# Reshaping a minibinder against a phage head-tail connector protein

The target is a phage head-tail connector protein from Salimicrobium, possibly a single domain of it: MEEQELVGEVMKRMQSNTEKHRDYIQTMVPDFLEIAEQQTNNSFHATMPRSVIQFIAGAIDHKLTVTPGVKSRSMGDVSYSYQTEYPKSLNKLLRPYKRVKLHG

The starting design is a helical minibinder of 92 residues: SEKEYINFLYELADYLESVGFKEYAEEVIKVAKNGFNKKHVKAFQQIADDIADDIADDIADADADADVEIKIKTAKNYYTLLKRFIAYLESQ

Predicted structure:
Amino acid sequence: MEEQELVGEVMKRMQSNTEKHRDYIQTMVPDFLEIAEQQTNNSFHATMPRSVIQFIAGAIDHKLTVTPGVKSRSMGDVSYSYQTEYPKSLNKLLRPYKRVKLHG
Amino acid sequence: SEKEYINFLYELADYLESVGFKEYAEEVIKVAKNGFNKKHVKAFQQIADDIADDIADDIADADADADVEIKIKTAKNYYTLLKRFIAYLESQ
């Protein structure tokens, strides 16, 4: 799947205002795709499962709700550690595609 | 015995598929067919860690539901047996 096609599919599945945050979404899609590939030991360039698209969409939605640049909900310094964090419940979307190299 | 571990690997594969770890299940079947040794330890440890994460998530979601309690018990059983298998591999 081409990157721009992937961005479009991710935006369709998001709850956030995707037009307002288009540039951020375009930036974060490849980052969360890489996280999904690292978490699964898999590659999704040839085949892109809908569950992986949903993972990326949910992860970006989370980032937009917890790091908006509005400090009304922040009780302290927002650190770099939140840049790639996502709700662990999303890991279930990756479960079918987790691989190990047992045979070489 | 090695036959008992081969039978365990097929049962583990069925369990992994039933909870959604489909590619893990396929790889475990390959190991059951092709043989296992110490170099498989890291891969099986990763599978064990993911089962442990599922147990933790199910406990966090549990509201005294009997189905969740059965799911947790089953997962703990496979986790325990898998840790025994890993220890066996490490001893080889």

The site lies near the target's C-terminus. Arg95, Pro96 and Tyr97 are helical, while Lys98, Arg99, Val100, Lys101, Leu102, Gly104 and the more distant Asn42 sit in loops. Every structure and binding effect here is computed, not measured.

The starting design, which has no reliable placement on the target, is the first running best. Replacements are always in the binder, and contacts are with the target.

## Glu23Asp, Glu27Gly and Asp50Arg

This variant puts aspartate in place of Glu23 and glycine in place of Glu27, both in helix 2, and arginine in place of Asp50 in helix 3. None has known contacts. Should these replacements be made, predicted recognition of the target will deteriorate. The placement stays uncertain, so contacts offer no explanation.

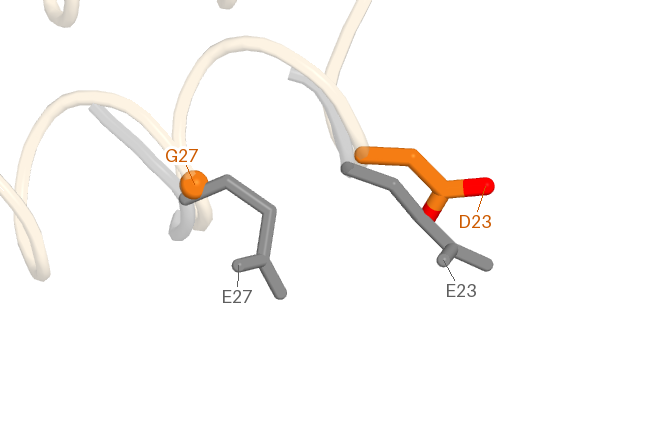
Replacements at 23 and 27, with the old binder overlaid on the new pose and no target residue in range; close-ups show old side chains gray, new ones orange and target residues blue. Each close-up shows one of several predicted models, with close polar atoms joined by dashes; a bond that most other predictions lack is treated as absent in the text.

## Gly20Met, Val28Trp and Ile47Phe

Methionine goes in place of loop residue Gly20, tryptophan in place of Val28 in helix 2, and phenylalanine in place of Ile47 in helix 3, all without known partners. In a word, the prediction is worse. No dependable pose emerges, though the added bulk may crowd the binder's fold.

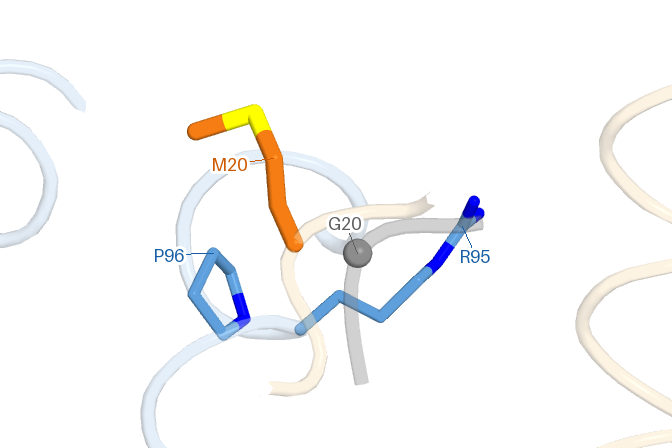
Methionine in place of Gly20, with target Arg95 and Pro96.

## Gly20Met

Here methionine in place of Gly20 stands alone. As I read the prediction, it is a non-event for binding. The pose remains unresolved, but the previous loss probably involves the replacement at 28, at 47 or both.

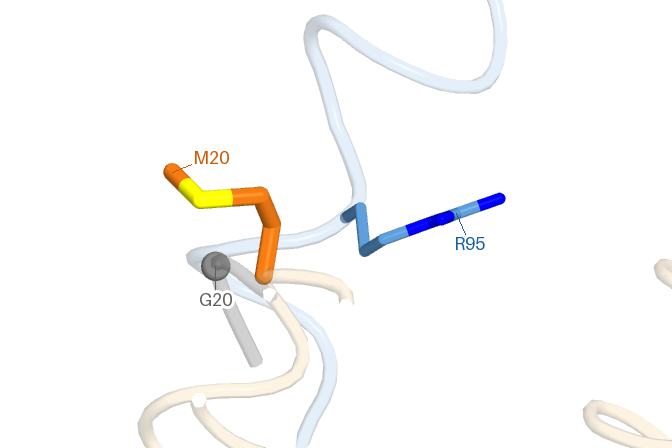
Methionine in place of Gly20, with target Arg95.

## Tyr24Arg

Arginine goes in place of Tyr24, a helix 2 residue with no established contacts. This weakens predicted binding. There is still no trustworthy pose, although a positive charge may suit such a basic site poorly.

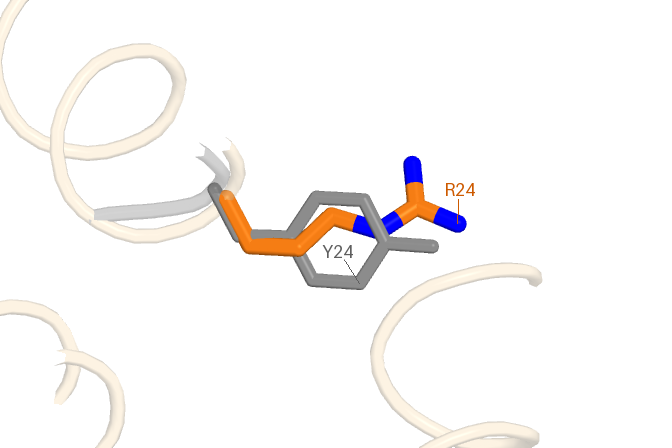
Arginine in place of Tyr24, with the old binder overlaid on the new pose and no target residue in range.

## Gln46Ile

Isoleucine goes in place of Gln46 in helix 3, whose partners are unknown. The modelled interaction gains strength, and the variant becomes the running best. A credible pose appears, with Ile46 against target Val100. Pairing two branched hydrocarbons shields both from water, which plausibly anchors the binder.

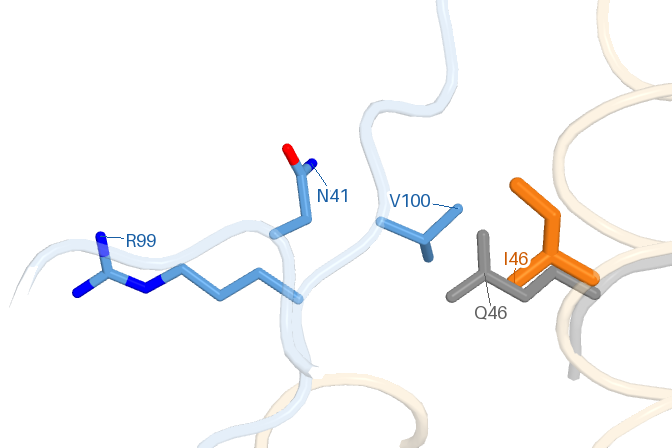
Isoleucine in place of Gln46, with target Asn41, Arg99 and Val100.

## Gly20Tyr, Glu27Met and Ile46Lys

Tyrosine goes in place of Gly20, which grazes target Arg95 and Pro96. Methionine replaces Glu27, which lies against Val100 and Leu102, and lysine replaces Ile46, another Val100 partner. With these replacements, recognition is expected to continue largely unaltered, and none is kept.

Tyr20 leans on target Arg95, while Met27 and Lys46 both meet Val100. However, Lys46 nears the like charge of target Lys98, and binder Ala43 shifts from Leu102 to Val100. Gains and costs may cancel.

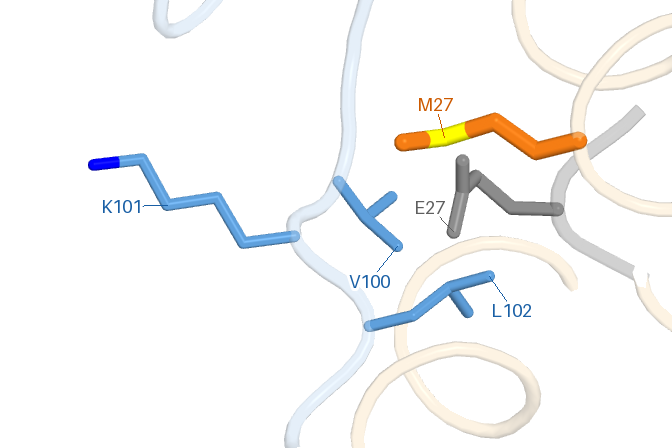
Methionine in place of Glu27, with target Val100, Lys101 and Leu102.

## Val19Leu

Leucine goes in place of Val19 in helix 1, whose backbone hydrogen-bonds to target Arg95. My one-word summary of the prediction is better, and Leu19 is carried forward. The hydrogen bond persists, binder Ala43 gains contact with target Val100, and binder Asp58 loses a salt bridge to target Lys92. Leucine favors helices more than valine does and may steady the backbone that meets Arg95.

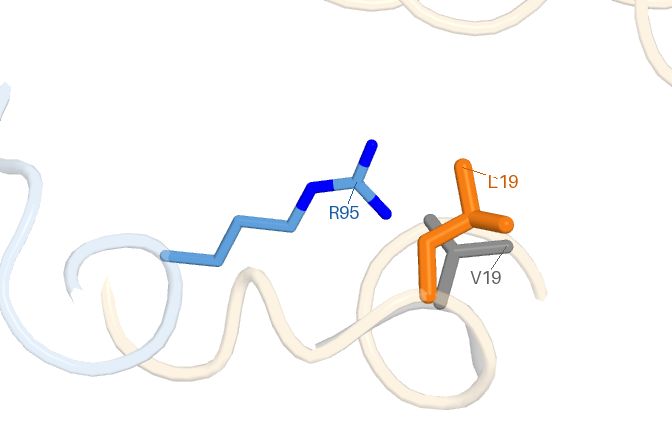
Leucine in place of Val19, with target Arg95.

## Leu19Thr, Phe21Ser and Glu23His

Threonine goes in place of Leu19, the backbone partner of target Arg95. Serine replaces loop residue Phe21, which rests on Arg95 and Lys98, and histidine replaces Glu23, which contacts and salt-bridges Arg99. The way I see it, the set is a predicted loss for binding.

Thr19 keeps the hydrogen bond, but Ser21 only brushes target Arg95, and His23 meets Tyr97 and Arg99 without a salt bridge. Losing the phenyl ring is a plausible cost, though it is not tested alone.

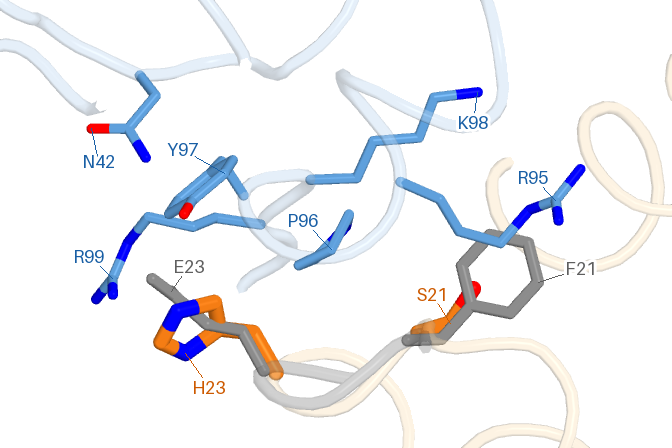
Histidine at 23 and serine at 21, with target Asn42 and Arg95 through Arg99.

## Leu19Asp

Aspartate goes in place of Leu19, whose backbone meets target Arg95. This weakens modelled binding. Asp19 keeps the hydrogen bond and even adds a salt bridge to Arg95, but binder Lys71 now approaches that same positive charge, and Ala43 leaves target Val100. The ion pair apparently cannot repay the loss of a hydrophobic side chain.

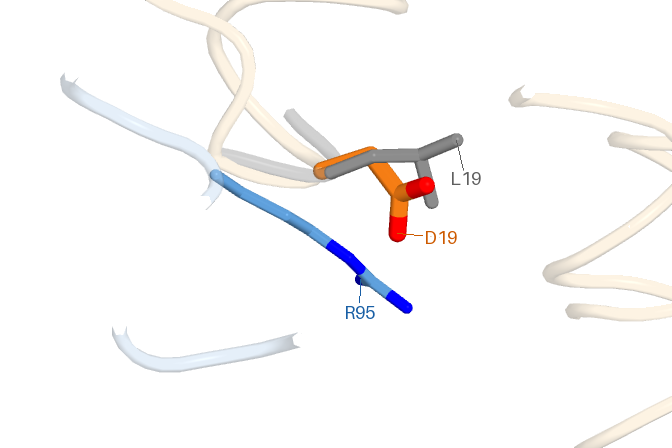
Aspartate in place of Leu19, with target Arg95.

## Glu23Leu, Glu27Tyr, Ala75Gly and Asn77Arg

Leucine goes in place of Glu23, the salt-bridge partner of target Arg99, and tyrosine in place of Glu27, which touches Val100. In helix 4, glycine replaces Ala75 and arginine replaces Asn77, neither in lasting contact. The computed interaction gains strength over the running best, and all four are carried forward.

Leu23 spreads across target Tyr97, Lys98 and Arg99, and Tyr27 rests on Val100. Binder Ile47 takes over from Ile46 at Val100, and Asp54 gains packing against Arg95. Lysine and arginine have long hydrocarbon stems, so covering them may outweigh a salt bridge, although no single replacement can be credited.

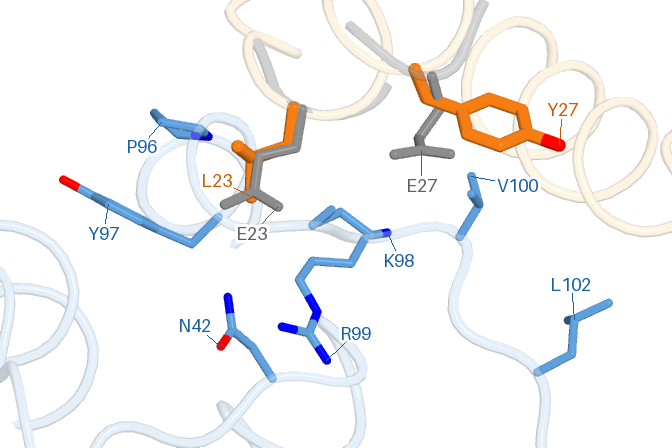
Leucine at 23 and tyrosine at 27, with target Asn42, Pro96 through Val100, and Leu102.

## Glu2Lys, Glu17Arg, Leu23Gly and Ile46Gln

Lysine goes in place of Glu2 and arginine in place of Glu17, both in helix 1, with glutamine in place of Ile46. None of the three currently holds a steady contact. Glycine replaces Leu23, which covers target Tyr97 through Arg99. Should all four be made, predicted recognition will deteriorate.

Gln46 touches target Val100 and hydrogen-bonds to the backbone of Arg99 and Lys101, but Gly23 merely skims Pro96 and Lys98. The lost leucine may be the cost, as may the added positive charge, although Lys2 and Arg17 stay off the interface.

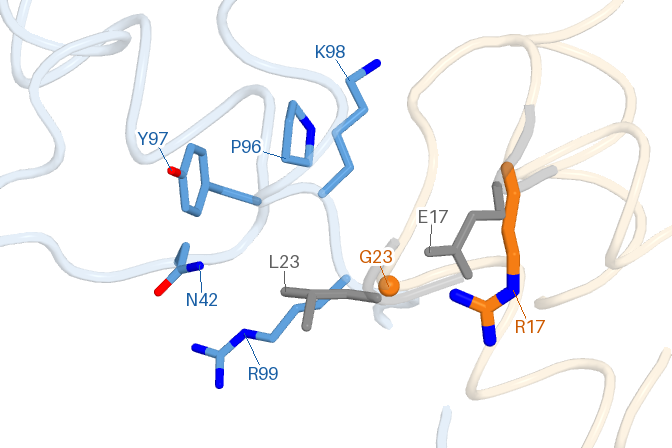
Glycine at 23 and arginine at 17, with target Asn42 and Pro96 through Arg99.

## Leu19Gln

Glutamine goes in place of Leu19, still hydrogen-bonded to target Arg95. Summed up in a word, the forecast is worse. The bond survives and binder Asp50 meets target Lys98, but binder Lys71 again nears Arg95. Glutamine is comfortable in helices, so leucine's hydrophobicity probably matters too.

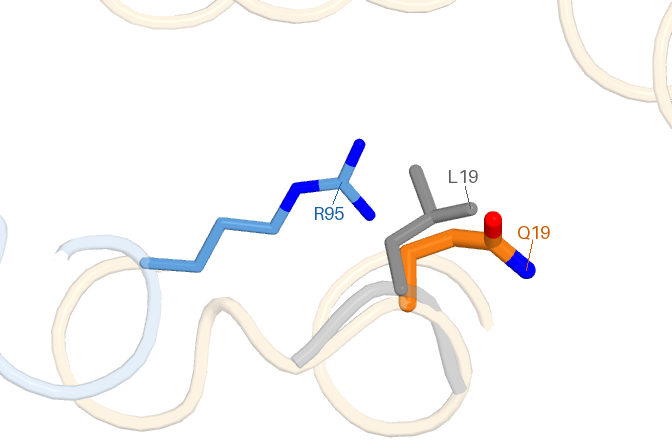
Glutamine in place of Leu19, with target Arg95.

## Ile6Thr, Lys22Ile and Leu23Glu

Threonine goes in place of Ile6, off the interface in helix 1. In helix 2, isoleucine replaces Lys22, which touches target Pro96, and glutamate replaces Leu23, which spans Tyr97 through Arg99. I read this as a loss for predicted binding.

Ile22 retains target Pro96, and binder Asp50 reaches Lys98. Glu23 regains its salt bridge to Arg99 but gives up Tyr97 and Lys98. This again suggests that coverage matters more than charge here, though the other replacements may contribute.

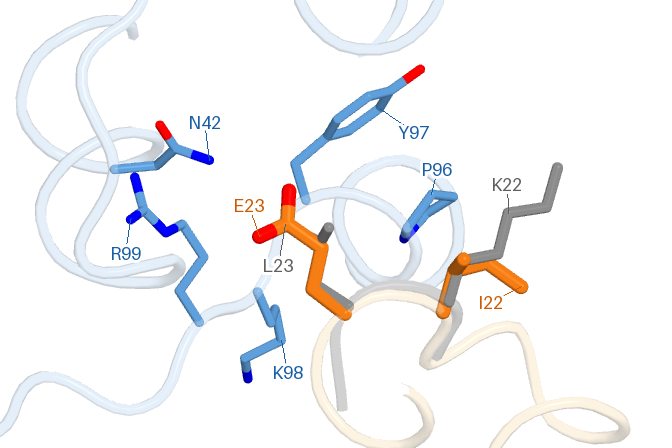
Glutamate at 23 and isoleucine at 22, with target Asn42 and Pro96 through Arg99.

## Gly20Ala, Phe21Val, Leu23Ile and Asp54Ala

Alanine goes in place of Gly20, valine in place of Phe21 and isoleucine in place of Leu23, which together face target Arg95 through Arg99. Alanine also replaces Asp54 in helix 3, which contacts and salt-bridges Arg95. The set greatly weakens predicted binding. No reliable pose remains, perhaps because target Arg95 loses its aromatic and acidic partners at once.

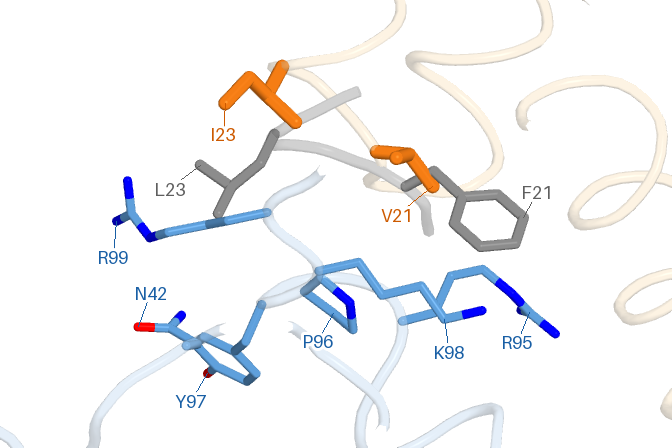
Isoleucine at 23 and valine at 21, with target Asn42 and Arg95 through Arg99.

## Glu11Ser

Serine goes in place of Glu11, a helix 1 residue with no lasting contact. The modelled interaction keeps roughly the strength of the running best, which stands. Ser11 also stays clear of the target, which likely explains the indifference.

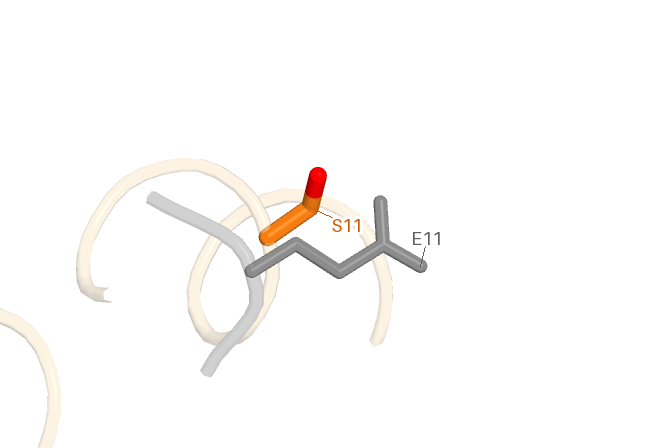
Serine in place of Glu11, with no target residue in range.

## Tyr27Ile, Asp58Asn and Leu81Thr

Isoleucine goes in place of Tyr27, which lies on target Val100. Asparagine replaces Asp58 in helix 3 and threonine replaces Leu81 in helix 4, neither in steady contact. With these replacements, recognition is predicted to improve, and all three join the running best.

Ile27 reaches both target Val100 and Leu102. Binder Val31 and His40 also meet Leu102, and Ile46 takes Val100 back from Ile47. The smaller side chain may let the target loop settle between helices 2 and 3, though Asn58 and Thr81 could help indirectly.

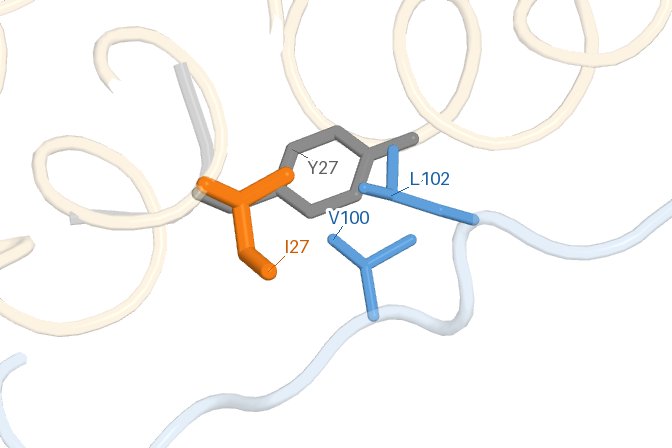
Isoleucine in place of Tyr27, with target Val100 and Leu102.

## Gly20Ser

Serine goes in place of Gly20, which grazes target Arg95 and Pro96. In a word, the prediction is neutral, and glycine stays. Ser20 touches both just as lightly, while binder Phe21 slips off target Lys98. Position 20 seems peripheral.

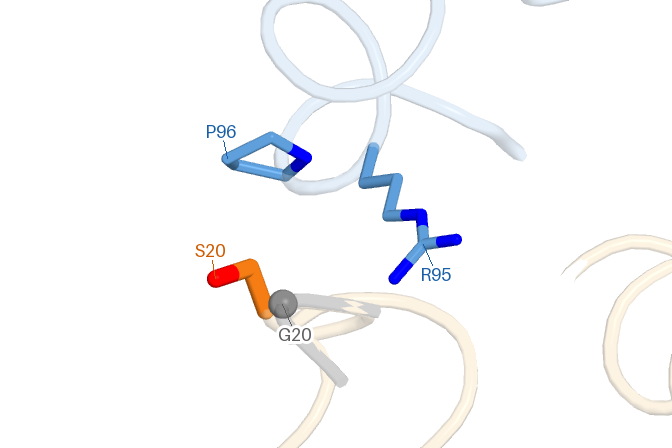
Serine in place of Gly20, with target Arg95 and Pro96.

## Tyr24Trp, Ala43Lys and Asp54Arg

Tryptophan goes in place of Tyr24, which lies along target Lys98, Arg99 and Val100. Lysine replaces Ala43 in helix 3, against Val100 and Leu102, and arginine replaces Asp54, the salt-bridge partner of Arg95. As I see it, this is a large predicted loss for binding.

The binder no longer finds a dependable pose. Trp24 and Lys43 may overcrowd the interface, and Arg54 would repel target Arg95, but their effects cannot be separated.

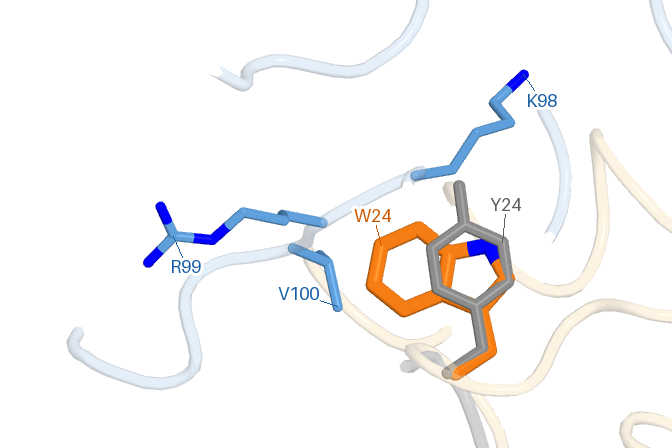
Tryptophan in place of Tyr24, overlaid on the earlier design's pose, with target Lys98, Arg99 and Val100.

## The final design

The overall best carries Leu19, Leu23, Ile27, Ile46, Asn58, Gly75, Arg77 and Thr81: SEKEYINFLYELADYLESLGFKLYAEIVIKVAKNGFNKKHVKAFQIIADDIADDIADNIADADADADVEIKIKTGKRYYTTLKRFIAYLESQ

Its predicted binding is far better than that of the starting design, and its interface is modelled with confidence.

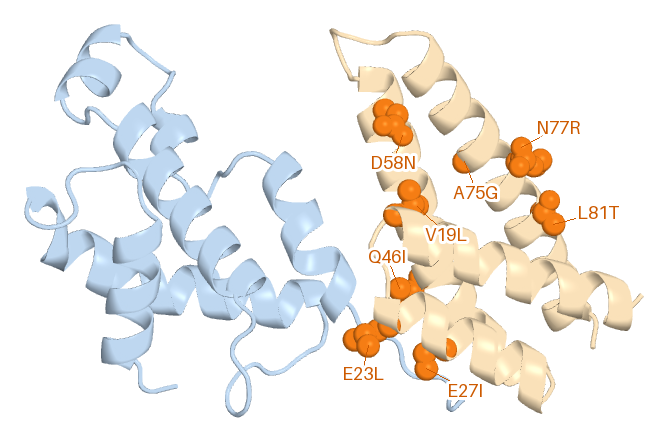
The final complex, with the target pale blue, the binder pale orange and side chains that differ from the start as orange spheres.

## What this target wants

The predictions favor a hydrophobic seat for target Val100 and Leu102. Binder Ile27 and the small Ala43 touch both, Ile46 meets Val100, and Val31 and His40 meet Leu102.

Along target Arg95 through Arg99, they favor broad nonpolar coverage from binder Phe21, Leu23 and Tyr24, supported by salt bridges from Asp54 to target Arg95 and from Asp50 to target Lys98. Binder position 19 meets Arg95 through its backbone and fares best as leucine, while positions 11 and 20 appear tolerant.

The predictions argue against polar side chains at 19 and arginine at 24. Less certainly, since these changes come in groups, they discourage shrinking Phe21, trading Leu23 for glycine or glutamate, crowding position 43, and removing the acids at 50 and 54. An extra salt bridge does not by itself make a better design.